The starting design is a 94-residue minibinder that lays its first strand alongside a strand of the target and rests its first helix against the target's helices. The target is an antitoxin Xre/MbcA/ParS-like toxin-binding domain-containing protein from Pseudomonas.

Target sequence: MLIEFDLNHNDAQALLHHCTEHQPSSEDFRENARLREALETLAEAINDVMSPREESPKSSETIDPQLLDAAMAIFGDKKSAVDWLSKPLRTLGAKRPRDVSIEHALTLLARIEHGFGA

Starting binder: SLRVRLEIDEDDEDGIRLAAMILLTIADAAYEQYRESGTFSERSARRFLEIAARHDILYRLFESLLRKRVREEDSRFWRRLLDLLREIARRYRS

A model of the two together, with the target as the first chain:
């Protein structure tokens, strides 16, 4: 099923604030856990429509270790490597290097190392 | 205005339960605003209540959650919200 609703910016920020700050504290521990999941899911949905792109390194654990190691060798540190791997590129049709085949991503890294800093 | 969309797997019991909890989260947020301002928009409330009213299993779960809020909170807000939900749901069942 599809849950849809329209929010103005002020209502969206207020609902997002509630989802972020509310701490379920009832005696029903299972319900609290389910509410926490709902708060997170709703917050993510609101953020997706409010934020153009916040693909930060918070999901770095899902990156192929071989690809991450190769990027670290080129960029010099993990943060820079994860940032590049997580950034949508126009030459990839707005896909991230971490989301294409490892061979394709490694080819892009090799091109960066040799092609330019350009 | 911003269109928020959440796709829920209605063939999965956990998906329907998540939908009910999302609607309850929206209601809880409205309750906080009501406590601060003394008012709430029944027109805005009817829009999200309509979502629950259209789906039989979701309606049963959400109505049960609102009944629990009525028992737990001594507030006209929760009693009114439950009454609105039941009013809207009658249009789909009779």
């Amino acid at each position: 099923m599809l849950i849809e609703f329209d929010l103005n910016h002020n209502d969206a920020q207020a609902l997002l604030h509630h989802c972020t700050e509310h701490q379920p504290s009832s005696e029903d521990f299972r319900e609290n856990a389910r509410l926490r999941e709902a708060l997170e899911t709703l917050a993510e949905a609101i953020n997706d429509v409010m934020s153009p792109r916040e693909e930060s390194p918070k999901s770095s654990e899902t990156i192929d270790p071989q690809l991450l190691d190769a990027a670290m060798a080129i960029f010099g540190d993990k943060k820079s490597a994860v940032d590049w791997l997580s950034k949508p590129l126009r030459t990839l049709g707005a896909k991230r290097p971490r989301d294409v085949s490892i061979e394709h991503a490694l080819t892009l890294l090799a091109r960066i190392e040799h092609g330019f800093g350009a | 205005s911003l269109r928020v969309r959440l796709e829920i797997d209605e063939d999965d019991e956990d998906g329907i339960r998540l939908a009910a909890m999302i609607l309850l989260t929206i209601a809880d947020a409205a309750y906080e605003q009501y406590r601060e301002s003394g008012t709430f928009s029944e027109r805005s409330a009817r829009r999200f209540l309509e979502i629950a009213a259209r789906h039989d299993i979701l309606y049963r779960l959400f109505e049960s959650l609102l009944r629990k809020r009525v028992r737990e909170e001594d507030s006209r807000f929760w009693r009114r919200l439950l009454d609105l939900l039941r009013e809207i749901a009658r249009r789909y069942r009779s």

Binder residues 2, 4, 6 and 8 form backbone hydrogen bonds with target Leu7, Phe5, Ile3 and Met1, respectively. The binder's first helix covers target Leu35, Ala38 and Leu39, while its third forms salt bridges with target Asp28 and Glu31. All structures, and all verdicts on binding, are computed rather than measured. Each mutant is made from the working design, the best so far, and compared with it.

The first mutant has isoleucine in place of Leu6, methionine in place of Ile8 and tryptophan in place of Ala19. Leu6 touches target Ala45, Ile8 touches target Ile3, and Ala19 only grazes the target strand. The mutant scores below the starting design. Target Ile3 gains the tryptophan but loses binder residue 8, possibly a poor exchange.

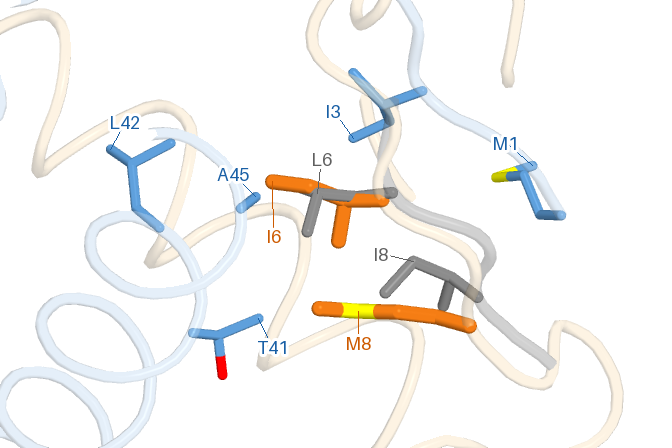
Isoleucine in place of Leu6 and methionine in place of Ile8, with old side chains gray, new ones orange and target residues, including Ile3 and Ala45, blue. The close-ups each come from a single predicted structure, whose polar contacts are dashed; a bond that most other predictions lack is treated as absent in the text.

Phenylalanine in place of Ile8 and alanine in place of Ile51 alter two side chains that lean on target Ile3. The prediction is about level. Phe8 reaches target Met1 as well as Ile3, while Ala51 largely withdraws, so gain and loss may cancel.

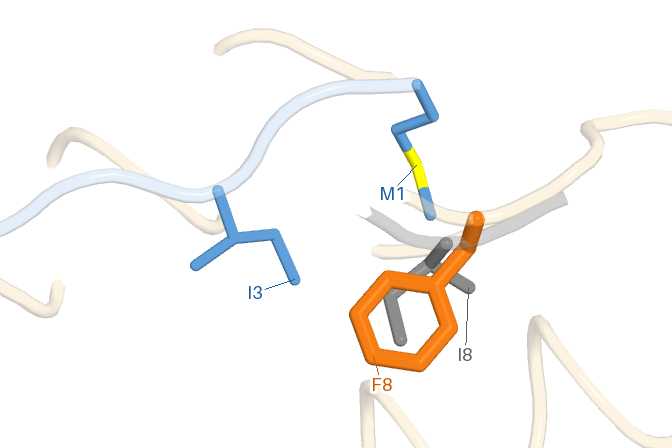
Phenylalanine in place of Ile8, beside target Met1 and Ile3.

Next come tyrosine in place of Leu2, which touches target His9 and Val49, and tyrosine in place of Met21, which touches target Arg34 and Leu35. The modelled interaction gets much stronger, and this becomes the working design. Tyr2 adds a hydrogen bond to target His9 and contacts with Ala12 and Met50, while Tyr21 extends to target Glu31. A ring with a polar tip plausibly suits both partly polar patches, though the credit cannot be divided.

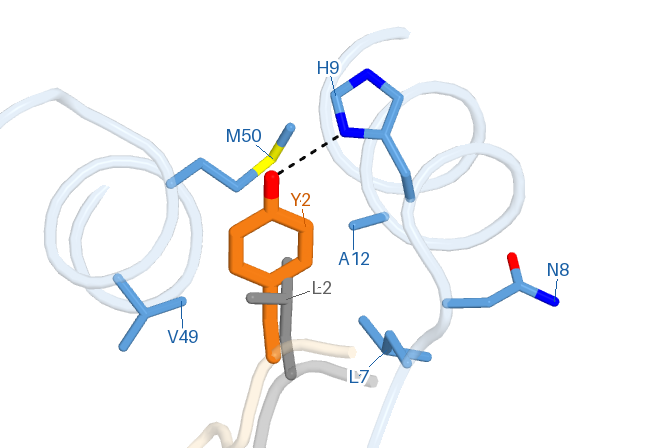
Tyrosine in place of Leu2 near target His9, Ala12, Val49 and Met50, with the old binder overlaid on the new pose.

Isoleucine in place of Glu7 accompanies aspartate in place of Glu10. Glu7 hardly reaches the target, and Glu10 lies against target Met1. The score is essentially unchanged, and neither edit is kept. Both new residues behave much like the old, suggesting peripheral positions.

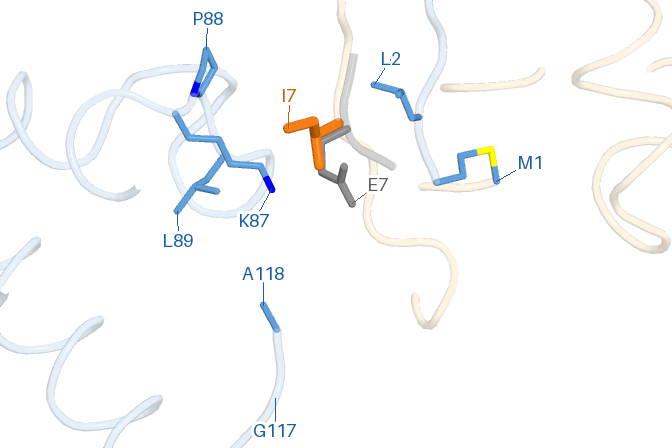
Isoleucine in place of Glu7, near target Met1 and Leu2.

Another mutant carries threonine in place of Asp9, phenylalanine in place of Leu18 and arginine in place of Tyr21. Asp9 has no lasting contact, Leu18 meets target Glu37 and Ala38, and Tyr21 spans target Glu31, Arg34 and Leu35. It comes out far behind in the prediction. Phe18 adds contacts and Arg21 forms a salt bridge with target Glu31, but the arginine also approaches target Arg34, which loses contact with binder Arg17. Repulsion between positive charges may contribute.

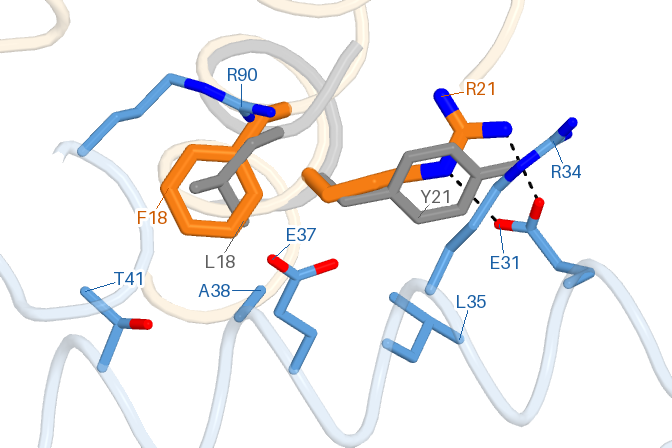
Arginine in place of Tyr21 and phenylalanine in place of Leu18, with target Glu31, Arg34, Glu37 and Ala38.

Valine in place of Glu10, beside target Met1, is paired with tryptophan in place of Leu18, over target Glu37 and Ala38. The modelled interaction gets much weaker. Val10 keeps its contact, but Trp18 leaves both of leucine's partners for target Thr41. The large ring probably fits poorly against this helix.

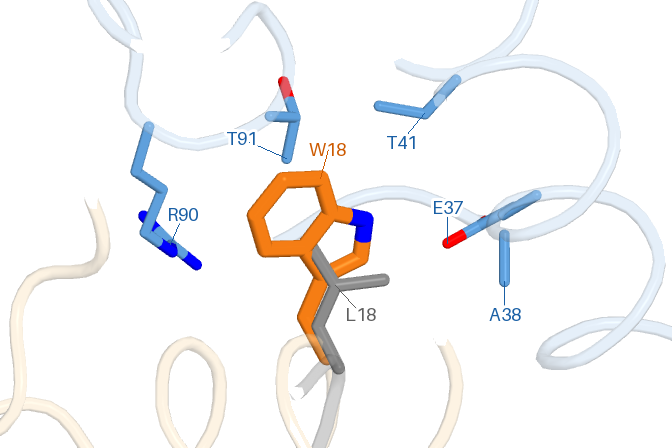
Tryptophan in place of Leu18, with target Glu37, Ala38 and Thr41.

The next edits are valine in place of Arg5, which forms a salt bridge with target Glu4, and tyrosine in place of Thr25, which touches target Leu39. This mutant scores far below the working design. The salt bridge disappears, and Tyr25 spreads onto target His18, Cys19, His22 and Leu42 as binder Ala29 loses its contact with His18. Lost charge pairing, crowding between the helices or both could be responsible.

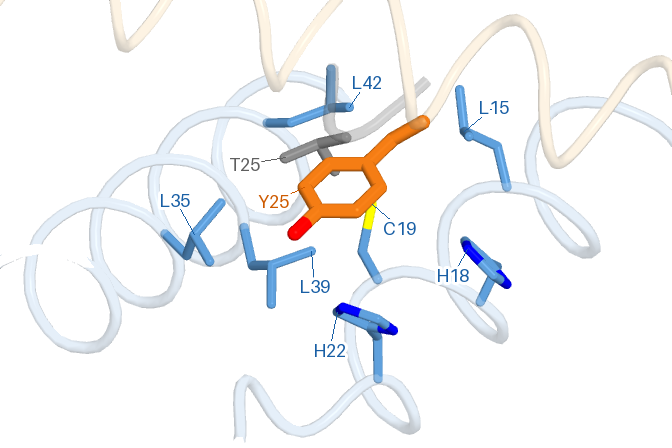
Tyrosine in place of Thr25, among target His18, Cys19, His22, Leu39 and Leu42.

Lysine in place of Arg3 comes with alanine in place of Ile16 and phenylalanine in place of Ala19. Arg3 pairs with target Glu4 and Asp6, while the other two only brush the target strand. The mutant comes out behind in the prediction. Phe19 reaches target Ile3, but Lys3 makes neither salt bridge. Arginine's broader charged group may matter, as may the added bulk at binder position 19.

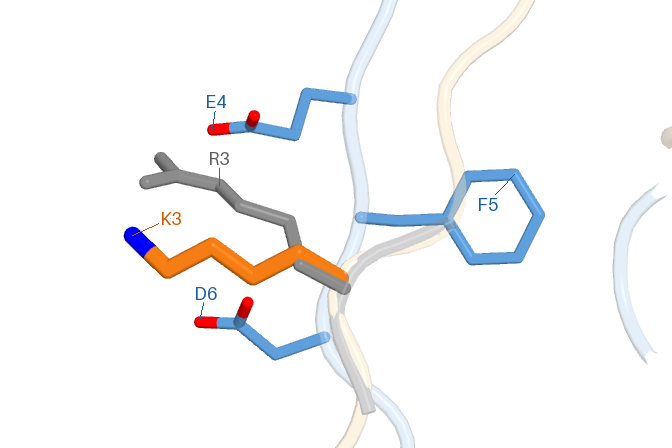
Lysine in place of Arg3, opposite target Glu4, Phe5 and Asp6.

A further mutant has alanine in place of Ser1 and methionine in place of both Leu6 and Thr25. Ser1 skims target Leu7 and Asn8, while Leu6 and Thr25 touch target Ala45 and Leu39, respectively. It scores far below the working design. The binder cannot be placed reliably, so no contacts are available to explain why.

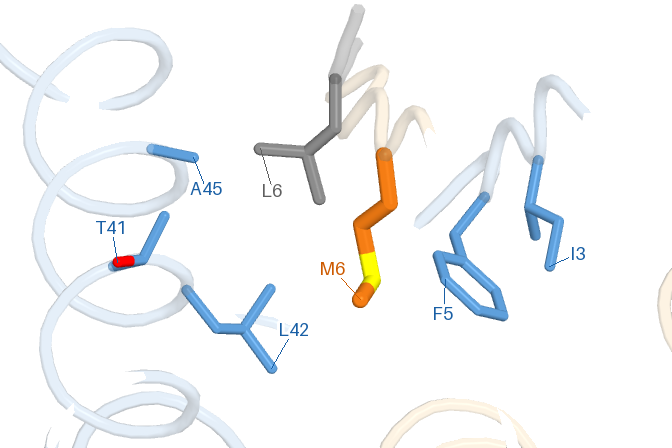
Methionine in place of Leu6, with target Ile3, Phe5, Leu42 and Ala45.

Glutamate in place of Tyr21 is tried with asparagine in place of the binder's Asp28. The tyrosine covers target Glu31, Arg34 and Leu35, whereas the aspartate scarcely meets the target. The modelled interaction becomes far weaker, and no dependable arrangement emerges. Losing the ring and bringing an acid near target Glu31 is a possible cause.

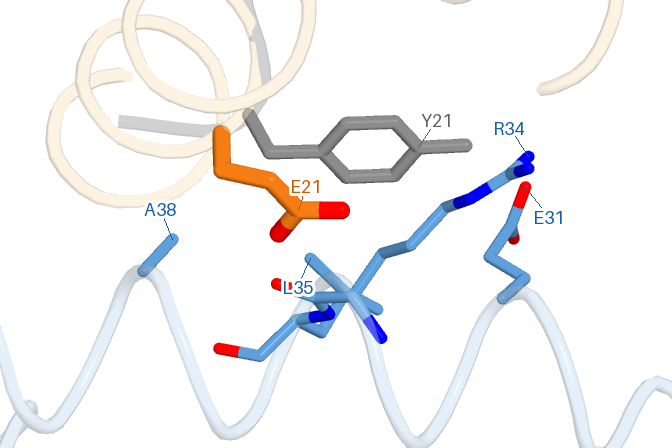
Glutamate in place of Tyr21 near target Glu31, Arg34 and Leu35, with the mutant overlaid on the earlier pose.

Along the strand, tryptophan in place of Tyr2 joins proline in place of Arg3 and threonine in place of Leu6. Tyr2 hydrogen-bonds to target His9, Arg3 pairs with target Glu4 and Asp6, and Leu6 touches target Ala45. The combination scores below the working design. Backbone pairing survives at binder positions 2 and 6, but the His9 hydrogen bond, Arg3's salt bridges and residue 6's contact with Ala45 all go. Any of the edits could contribute, and proline generally suits strands poorly.

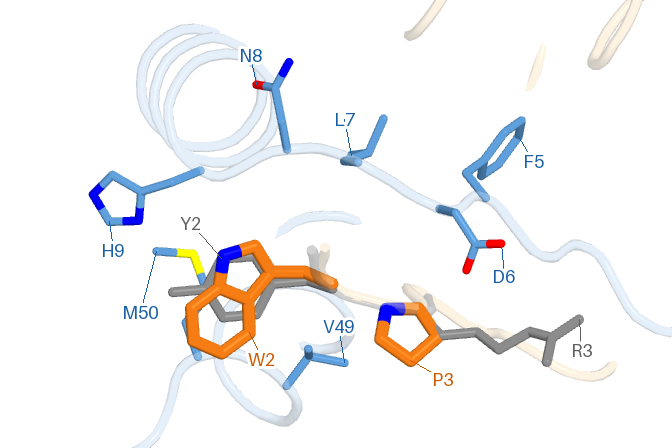
Tryptophan in place of Tyr2 and proline in place of Arg3, with target Asp6, His9, Val49 and Met50.

Methionine in place of Leu6 returns with phenylalanine in place of Ile8 and arginine in place of Glu32. Leu6 touches target Ala45, Ile8 meets target Met1 and Ile3, and Glu32 hydrogen-bonds to target His18. This mutant comes out ahead in the prediction and becomes the working design. Met6 adds target Ile3, Phe5 and Leu42, Phe8 keeps isoleucine's partners, and Arg32 gives up the hydrogen bond. Flexible methionine filling a hydrophobic space is a plausible, though not isolated, cause. Its presence here casts suspicion on Met25 in the earlier double-methionine mutant.

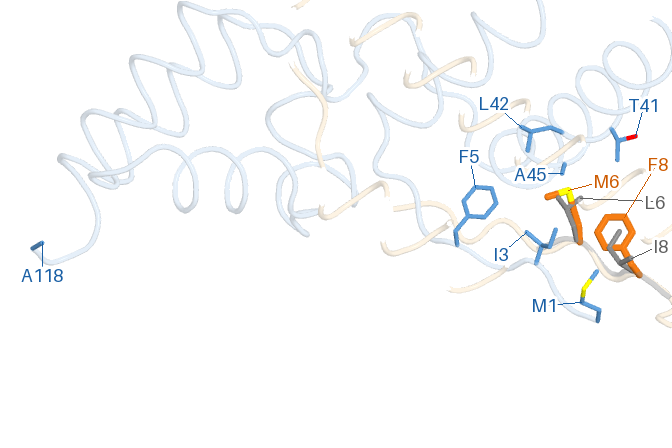
Methionine in place of Leu6 and phenylalanine in place of Ile8, with target Met1, Ile3, Phe5, Leu42 and Ala45.

Asparagine in place of Asp11, which has no stable target contact, accompanies alanine in place of Thr25, which touches target Leu39. The prediction hardly moves, and the working design stays. Ala25 still reaches Leu39, so a small side chain appears sufficient.

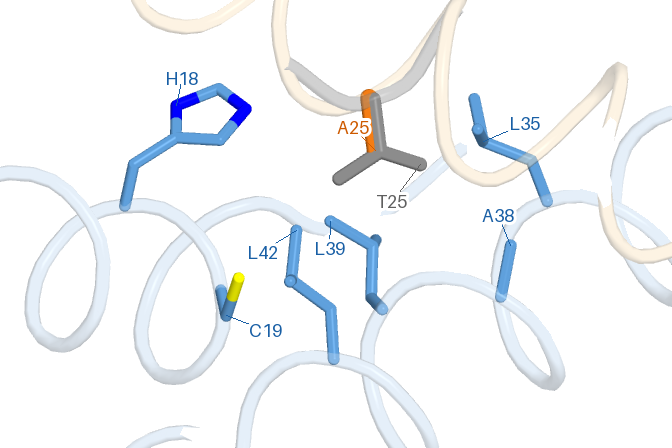
Alanine in place of Thr25, facing target Leu35, Leu39 and Leu42.

Phenylalanine in place of His55 and valine in place of Leu58 change two residues that rest against target Met1. The mutant scores about the same and is set aside. Both replacements keep that contact, suggesting some freedom of shape here.

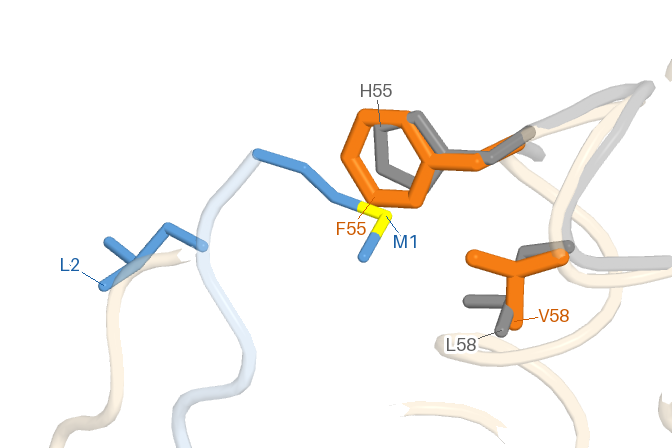
Phenylalanine in place of His55 and valine in place of Leu58, near target Met1 and Leu2.

Glycine in place of Ala29, which touches target His18, is combined with phenylalanine in place of His55, beside target Met1. The modelled interaction gets weaker. Gly29 only grazes His18, and Phe55 loses steady contact. Since the preceding mutant tolerates Phe55, the likelier cause is glycine, which removes a methyl group and tends to destabilize helices.

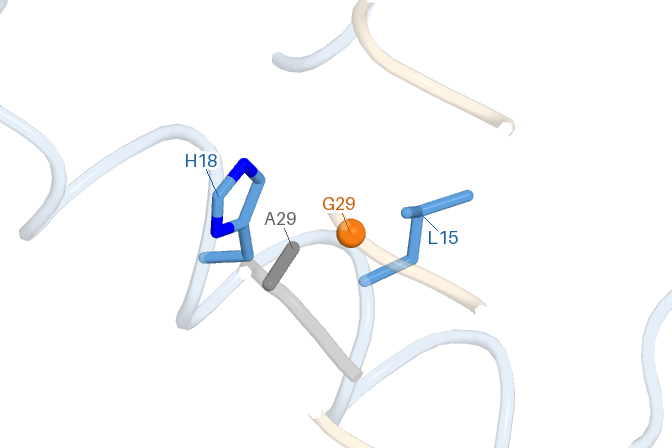
Glycine in place of Ala29, beside target Leu15 and His18.

Alanine in place of Val4 comes with methionine in place of Leu23 and phenylalanine in place of His55. Val4 touches target Phe5 and Ala45, while Leu23 and His55 meet target Ile3 and Met1, respectively. The prediction is roughly even, and the edits are not kept. Ala4 retains Phe5 but not Ala45, Met23 loses contact, and binder Arg3 releases target Glu4. New contacts from binder Ile26 and Ile51 may compensate.

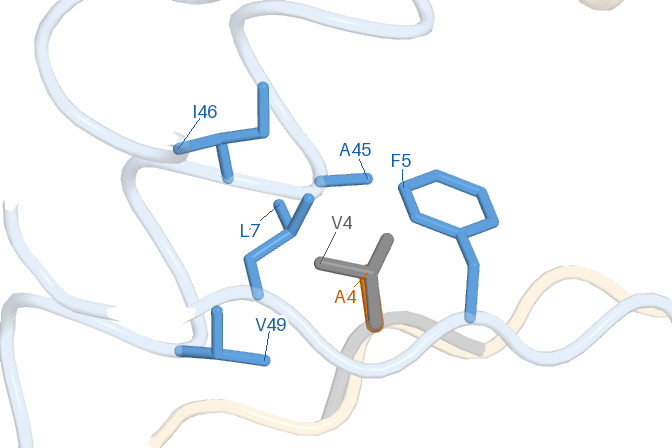
Alanine in place of Val4, with target Phe5, Leu7 and Ala45.

The best design overall carries Tyr2, Met6, Phe8, Tyr21 and Arg32. It scores far above the starting design, and its interface is predicted with confidence.

Final binder: SYRVRMEFDEDDEDGIRLAAYILLTIADAAYRQYRESGTFSERSARRFLEIAARHDILYRLFESLLRKRVREEDSRFWRRLLDLLREIARRYRS

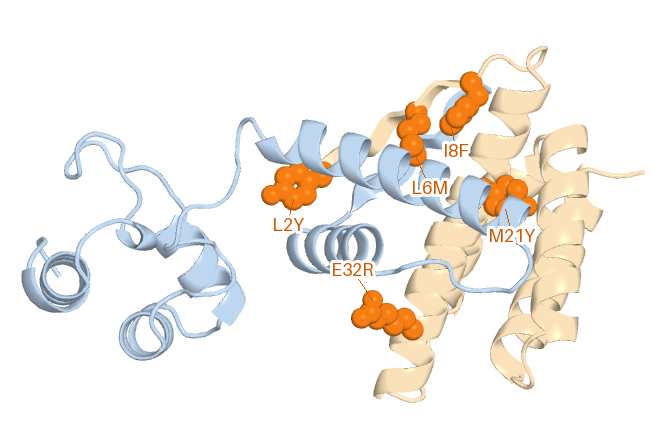
The final complex, with the target pale blue, the binder pale orange and side chains that differ from the start as orange spheres.

Against this target, the predictions favor a binder strand paired through positions 2, 4, 6 and 8. The preferred side chains, supported as combinations, are tyrosine at 2 by target His9, methionine at 6 reaching target Phe5 and Leu42, isoleucine or phenylalanine at 8, and arginines at 3 and 5 facing the target strand's acids. On the binder's first helix, they favor leucine at 18, tyrosine at 21 across target Glu31, Arg34 and Leu35, a small residue at 25 and alanine at 29. The mutants that fall behind, each with several edits, argue against charge at 21, aromatic rings at 18 or 19, bulk at 25, glycine at 29, and lysine or proline at 3.